How does a small protein grip a surface that mixes greasy side chains with a strand whose backbone needs hydrogen bond partners? That is the problem posed by this site on a helix-turn-helix type 11 domain-containing protein from Aquimarina.

The target sequence, possibly one domain of the protein: MDCMIKHIKIIERMDQLIRLQATGAPEKFAKRLEISRTKLYRMIKLMRAFNAPIEYDIAIQSYVYTEAVGFSFGFYIRR

The starting design, a 68-residue minibinder: MSRILRAVRAALDRAEELDRQGRRRIDDPIRIPEDDDDIYLVIGFSERPIPGVSRAAFDEAVARARAQ

Modelled complex:
């Protein structure tokens, strides 16, 4: 239960750093998030499943979005 | 009171399952079939903000569930 909320918080933090192009290489990125590299790769896959266009840019050593996107999380109520 | 947390877990599980199957995207918001309203949990990235999505409503509901 609480781990699911932690996943959303991790995604929000990853989104912030990726948007700023300030993640660093995978090792640094994982350290800043206080997770393992293995967990980082799983989180990247999860974000891609949520339509995040994430790529790693070697020249600046950061994950980046290849398109202008925003993260949406919350309730939407109809009727 | 844990309906919201189950919905979040279901959304995460669905995303992981789609990734495992090589289907890399979730195209639609995840519906929570509830008594009062059609509540949709939105998790995802899009070029345009999805109108009507309330993070505050989600946070409030989680806080209420944890208090009980």

Each step makes one or two replacements in the binder and compares the result with the running best. All structures and outcomes come from computer predictions, and none is measured.

## Step 1: Glutamine at 45

Problem: Could phenylalanine 45 to glutamine give the binder a tighter hold on the target?

Solution: No, the predicted hold is far looser. Phe45, on the binder's second strand, nestles among target residues including Ile11, Met47, Phe50, Tyr65 and Phe71. With glutamine, the binder cannot be placed with confidence. A polar amide is probably a poor substitute for a ring in such greasy surroundings.

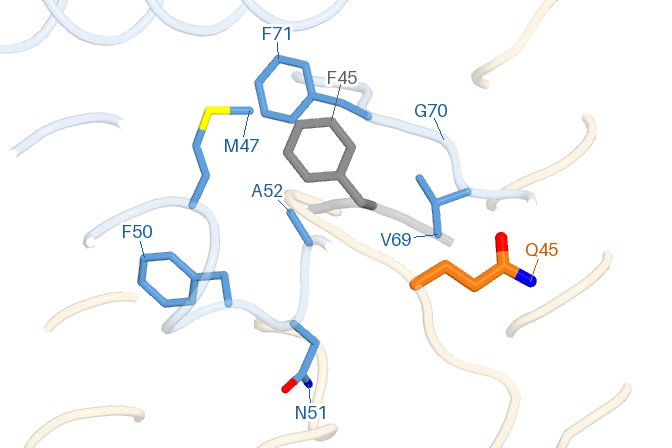
Phenylalanine 45 to glutamine, with the old side chain gray, the new one orange, and target residues including Met47, Phe50 and Phe71 blue. The close-ups each come from a single predicted structure, whose polar contacts are dashed; some don't hold up in repeat predictions, and the text doesn't count them.

## Step 2: Tyrosine at 47

Problem: Is binding enhanced by changing glutamate 47 to tyrosine?

Solution: No, predicted binding is greatly diminished. Glu47 lies in a binder loop near the target's Glu67, so the replacement removes a pairing of like charges. Yet the variant has no reliable modelled position, leaving no contacts to explain the loss.

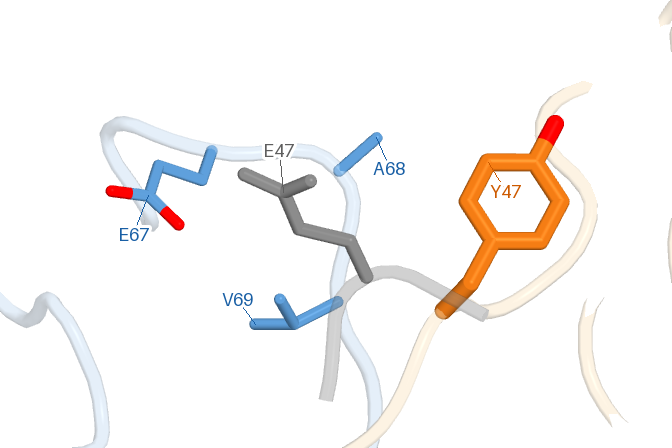
Glutamate 47 to tyrosine, beside target Glu67, Ala68 and Val69.

## Step 3: Isoleucine at 46, leucine at 54

Problem: What is the expected effect of serine 46 to isoleucine together with serine 54 to leucine?

Solution: The pair is expected to diminish binding. The binder's Ser46 and Ser54 make backbone hydrogen bonds with target Gly70 and Phe75, respectively, and the variant's placement is uncertain. Bulkier side chains may disturb that pairing, but neither replacement can be singled out.

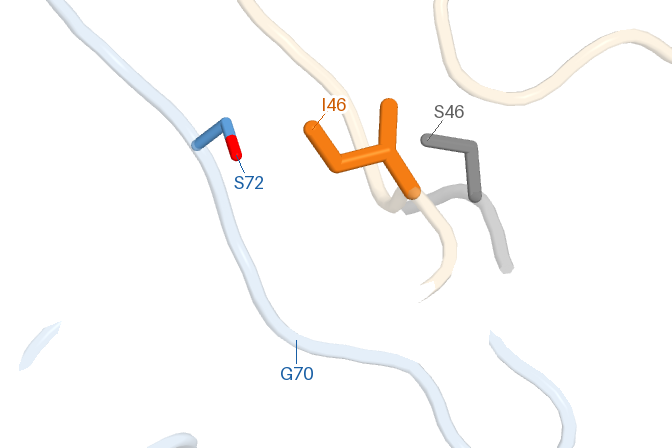
Serine 46 to isoleucine, with target Gly70 and Ser72.

## Step 4: Tyrosine at 5, methionine at 47

Problem: Could leucine 5 to tyrosine plus glutamate 47 to methionine tighten the hold?

Solution: No, the predicted hold stays similar. Leu5, in the binder's first helix, rests against target Met1, whereas Tyr5 finds no lasting partner. The new methionine removes the like charge near target Glu67 but only grazes that loop, and some contacts elsewhere disappear. Gains and losses may cancel, and the starting design remains the running best.

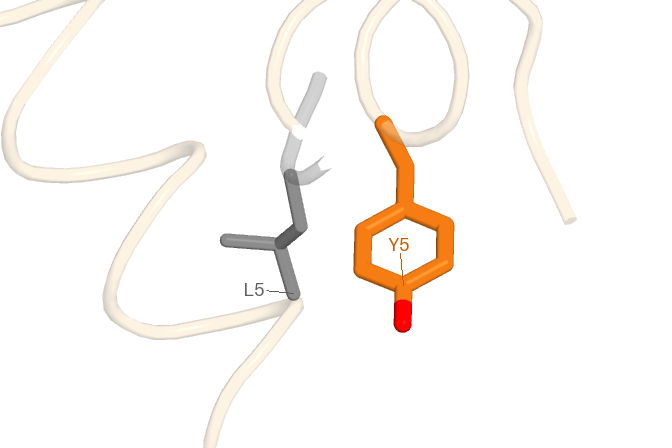
Leucine 5 to tyrosine, with the old binder overlaid on the new pose and no target residue near enough to draw.

## Step 5: Tyrosine at 34

Problem: Does glutamate 34 to tyrosine enhance binding?

Solution: Yes, predicted binding is greatly enhanced. Glu34, on the binder's first strand, has no consistent contact with the target, while Tyr34 lies against target Phe75. An aromatic ring can cover that nonpolar surface as a carboxylate cannot, which likely outweighs the contacts lost elsewhere. Tyr34 is carried forward in the new running best.

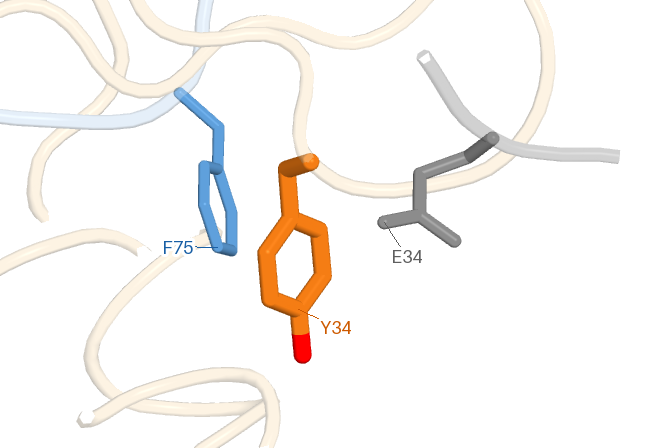
Glutamate 34 to tyrosine near target Phe75, with the old binder overlaid on the new pose.

## Step 6: Isoleucine at 46, lysine at 58

Problem: What should we expect from serine 46 to isoleucine combined with phenylalanine 58 to lysine?

Solution: Binding is expected to fall sharply. Binder Ser46 pairs with the backbone of target Gly70, and Phe58, in the binder's second helix, meets target Ile5, Phe73 and Phe75. No dependable arrangement emerges for the variant. Burying a charge in that patch could be costly, though the isoleucine may share the blame.

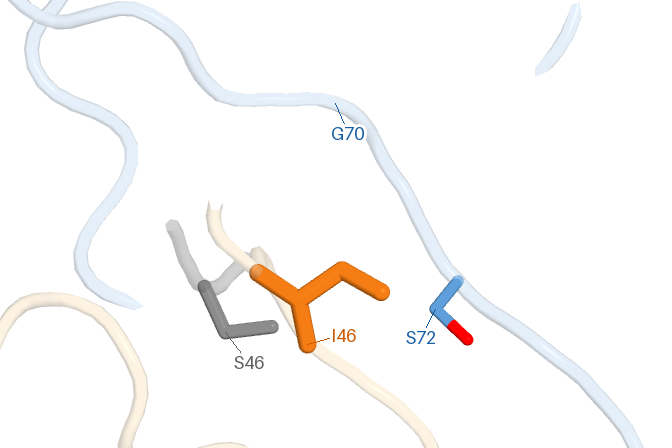
Serine 46 to isoleucine, shown with target Gly70 and Ser72.

## Step 7: Glutamine at 26

Problem: Could isoleucine 26 to glutamine give a tighter hold?

Solution: No, the modelled hold is much the same. Ile26, in a binder loop, only brushes target Asn51, and Gln26 brushes target Asn51 and Glu67. Such light contact probably makes little demand on side chain chemistry. The replacement is not kept.

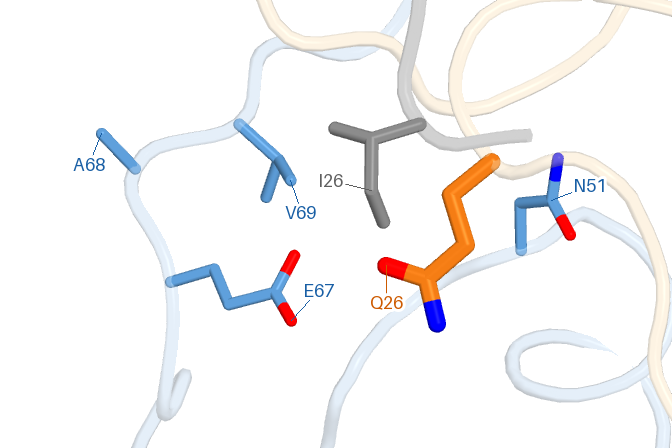
Isoleucine 26 to glutamine, near target Asn51, Glu67, Ala68 and Val69.

## Step 8: Phenylalanine at 43

Problem: Is binding enhanced in the isoleucine 43 to phenylalanine variant?

Solution: No, it is predicted to be much weaker. Ile43, on the binder's second strand, fits against target Phe50, Phe71 and Phe73. Phe43 keeps those partners and also reaches target Ile8 and Ile11, so the contacts alone do not explain the drop. The rigid ring may crowd a space that isoleucine already fills.

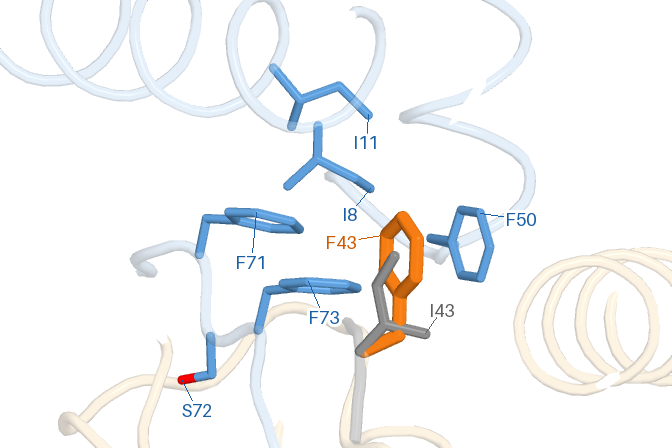
Isoleucine 43 to phenylalanine, among target Ile8, Ile11, Phe50, Phe71 and Phe73.

## Step 9: Histidine at 1

Problem: What is the expected effect of methionine 1 to histidine?

Solution: It is expected to diminish binding. Neither side chain at the binder's amino terminus stays in touch with the target, so the contacts offer no explanation.

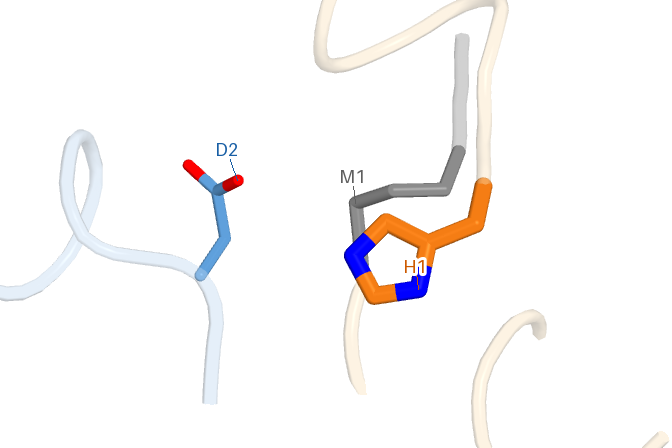
Methionine 1 to histidine, with target Asp2.

## Step 10: Threonine at 44, serine at 55

Problem: Could glycine 44 to threonine with arginine 55 to serine tighten the hold?

Solution: No, the computed hold is looser. Binder Thr44 preserves glycine's backbone hydrogen bond to target Ser72. In the binder's second helix, Ser55 still touches target Phe73 but lacks arginine's salt bridge to target Glu12. That loss may matter despite a new bridge from binder Asp59 to target Lys9, although the threonine's bulk could also contribute.

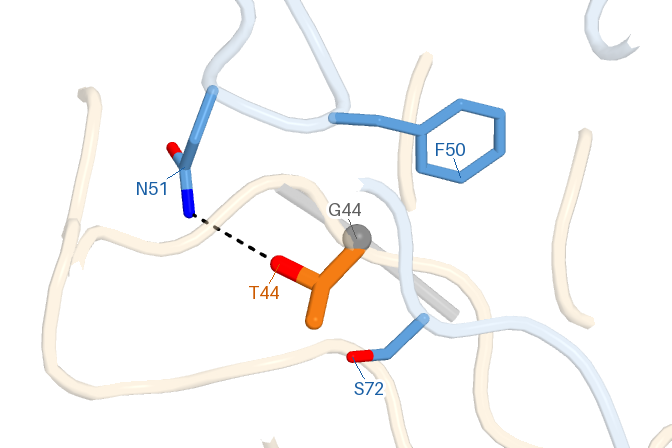
Glycine 44 to threonine, with target Phe50, Asn51 and Ser72.

## Step 11: Isoleucine at 58

Problem: Does phenylalanine 58 to isoleucine enhance binding?

Solution: No, predicted binding is greatly diminished. Binder Ile58 still meets target Phe73 and Phe75 and adds target Gly74, but it loses the ring's contact with target Ile5. Binder Ala61 also parts from target Phe75. Being hydrophobic seems insufficient here without the reach to span the target's helix and strand.

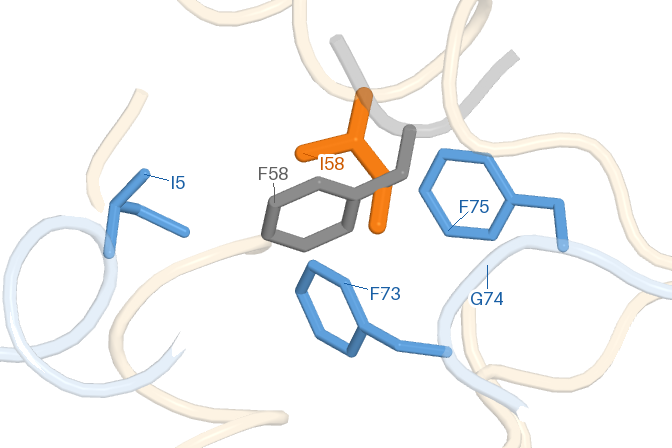
Phenylalanine 58 to isoleucine, with target Ile5, Phe73, Gly74 and Phe75.

## Step 12: Phenylalanine at 12

Problem: How is leucine 12 to phenylalanine expected to affect binding?

Solution: It is expected to enhance binding. In the running best, Leu12 extends from the binder's first helix to target Leu46 and Phe50. Phe12 retains both and adds target Met4, His7 and Ile8, suggesting that the larger ring fills spare room between the target's helices. Phe12 joins Tyr34 in the running best.

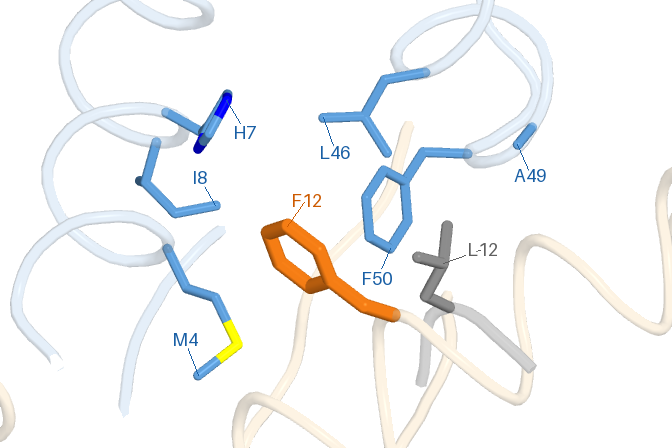
Leucine 12 to phenylalanine, among target Met4, His7, Ile8, Leu46 and Phe50.

## Step 13: Leucine at 26

Problem: Could isoleucine 26 to leucine give the binder a firmer hold?

Solution: No, the predicted hold stays similar. Binder Ile26 skims target Asn51 and Glu67, and Leu26 skims only the asparagine. Moving a branch on such a lightly engaged side chain probably buries little new surface. Isoleucine stays in the running best.

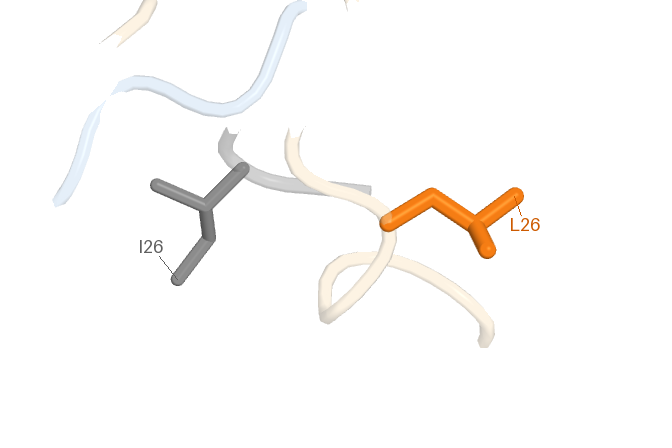
Isoleucine 26 to leucine, with the old binder overlaid on the new pose and no target residue within drawing range.

## Step 14: Alanine at 8

Problem: Is binding enhanced by changing valine 8 to alanine?

Solution: No, modelled binding is diminished. Val8, in the binder's first helix, presses against target Met4, which Ala8 hardly reaches. Binder Phe12 also loses its contact with target Ile8. The smaller side chain likely loosens this patch more than new contacts elsewhere can offset.

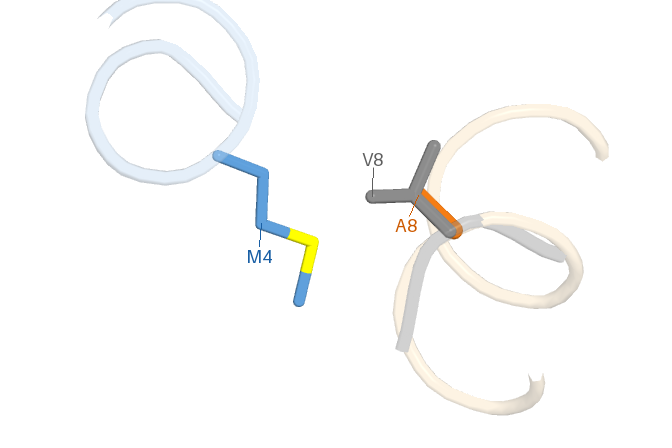
Valine 8 to alanine, beside target Met4.

## Step 15: Tyrosine at 26

Problem: What is the expected effect of isoleucine 26 to tyrosine?

Solution: Essentially no effect is expected. Binder Tyr26 settles against target Glu67, which isoleucine only grazes, and binder Phe45 gains a backbone hydrogen bond to target Asn51. Closer contact along this polar edge apparently adds little, and the running best is unchanged.

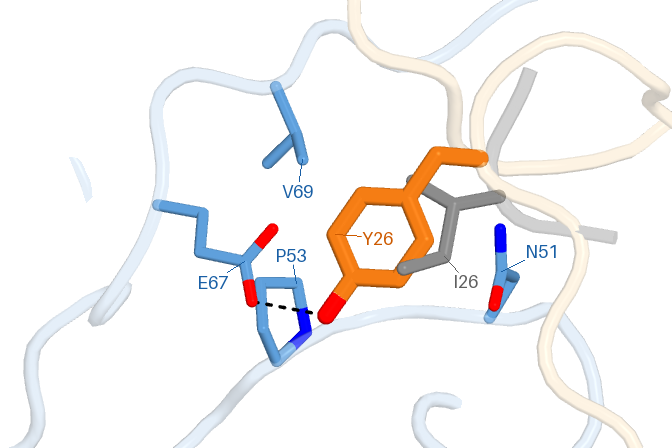
Isoleucine 26 to tyrosine, with target Asn51, Pro53, Glu67 and Val69.

## Step 16: Methionine at 15

Problem: Could alanine 15 to methionine tighten the hold?

Solution: No, the computed hold is about the same. From the binder's first helix, either side chain touches target Ala49 and Phe50. Methionine finds no new partner, while binder Phe12 and Phe45 give up some contacts. The extra length seems merely tolerated and is not carried forward.

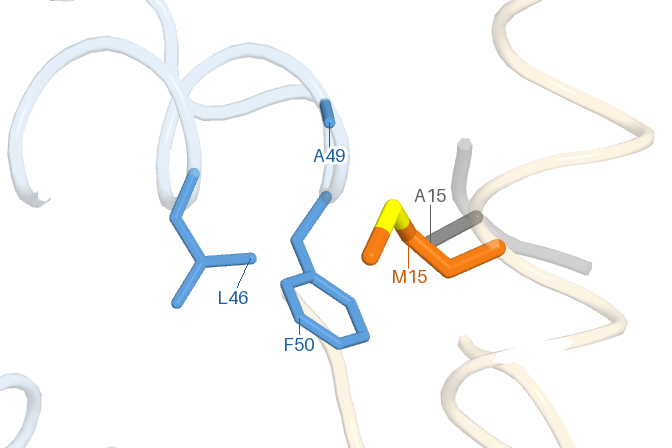
Alanine 15 to methionine, with target Leu46, Ala49 and Phe50.

## Step 17: Aspartate at 55

Problem: Does arginine 55 to aspartate enhance binding?

Solution: No, predicted binding falls steeply. Binder Arg55 forms a salt bridge with target Glu12 and leans on target Phe73, while Asp55 keeps neither contact. The backbone hydrogen bond between binder Ser54 and target Phe75 also disappears. A short, negative side chain probably cannot supply arginine's attraction and may repel the glutamate.

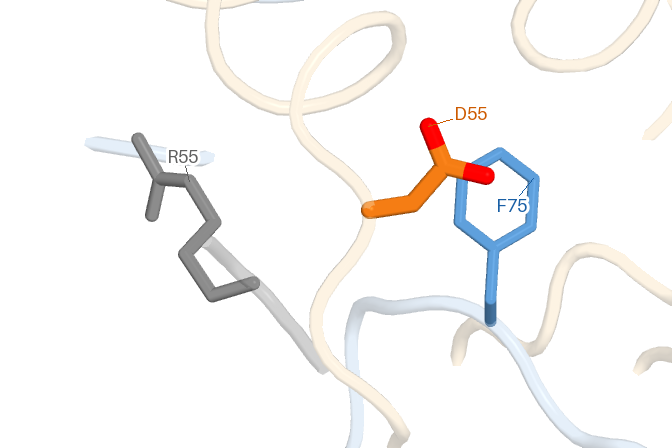
Arginine 55 to aspartate, with target Phe75 and the old binder overlaid on the new pose.

## Step 18: Leucine at 26 and 62

Problem: What should we expect from isoleucine 26 to leucine together with valine 62 to leucine?

Solution: The pair is expected to enhance binding. Val62, in the binder's second helix, scarcely reaches target Ile5, whereas the longer Leu62 sits against it. Binder Leu26 likewise turns glancing contacts with target Asn51 and Glu67 into closer packing. Since Leu26 alone changes little in step 13, Leu62 is the likelier source of the gain, though the two may cooperate. Both are kept.

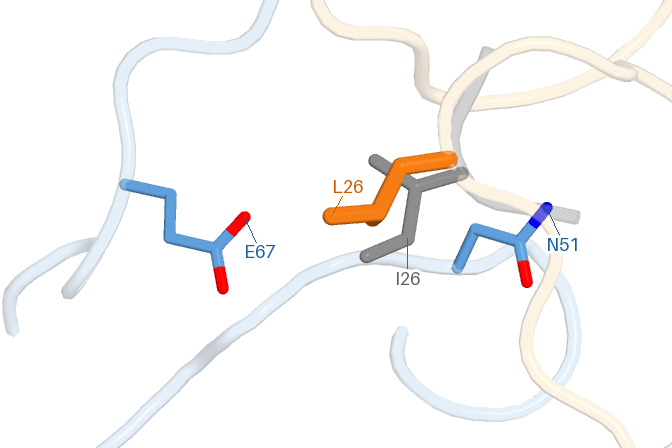
Isoleucine 26 to leucine, with target Asn51 and Glu67.

## What this target wants

The best design overall carries Phe12, Leu26, Tyr34 and Leu62, and is predicted to bind far better than the start.

Its sequence: MSRILRAVRAAFDRAEELDRQGRRRLDDPIRIPYDDDDIYLVIGFSERPIPGVSRAAFDEALARARAQ

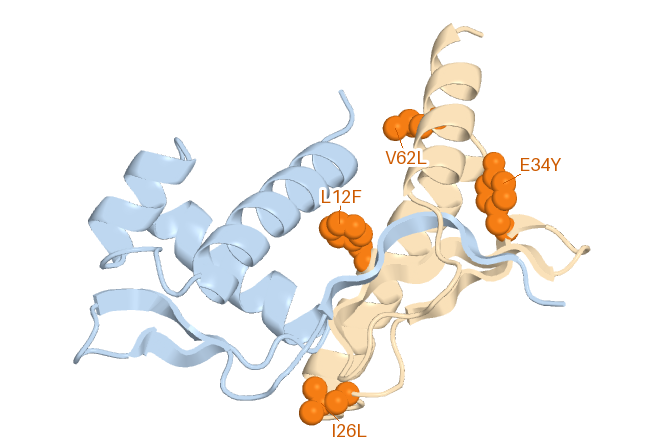
The whole final complex, with the target pale blue, the binder pale orange and side chains that differ from the start as orange spheres.

The predictions favor a binder whose second strand pairs with the backbone of target Gly70 through Arg78, flanked by well-fitted hydrophobic side chains. They favor aromatic rings at binder position 45 for the pocket around target Phe50 and Phe71, at 12 between the target's helices, at 34 against target Phe75, and at 58 to span target Ile5 and Phe73.

Elsewhere on the binder, they favor isoleucine over phenylalanine at 43, valine over alanine at 8, and probably leucine at 62, with arginine at 55 to pair with target Glu12. Binder positions 15 and 26 tolerate every replacement tried.

The predictions argue against a polar side chain at binder position 45, a shorter one at 58 and a negative charge at 55. Added bulk looks most useful where it reaches uncovered nonpolar surface, and is best avoided where the fit already appears snug.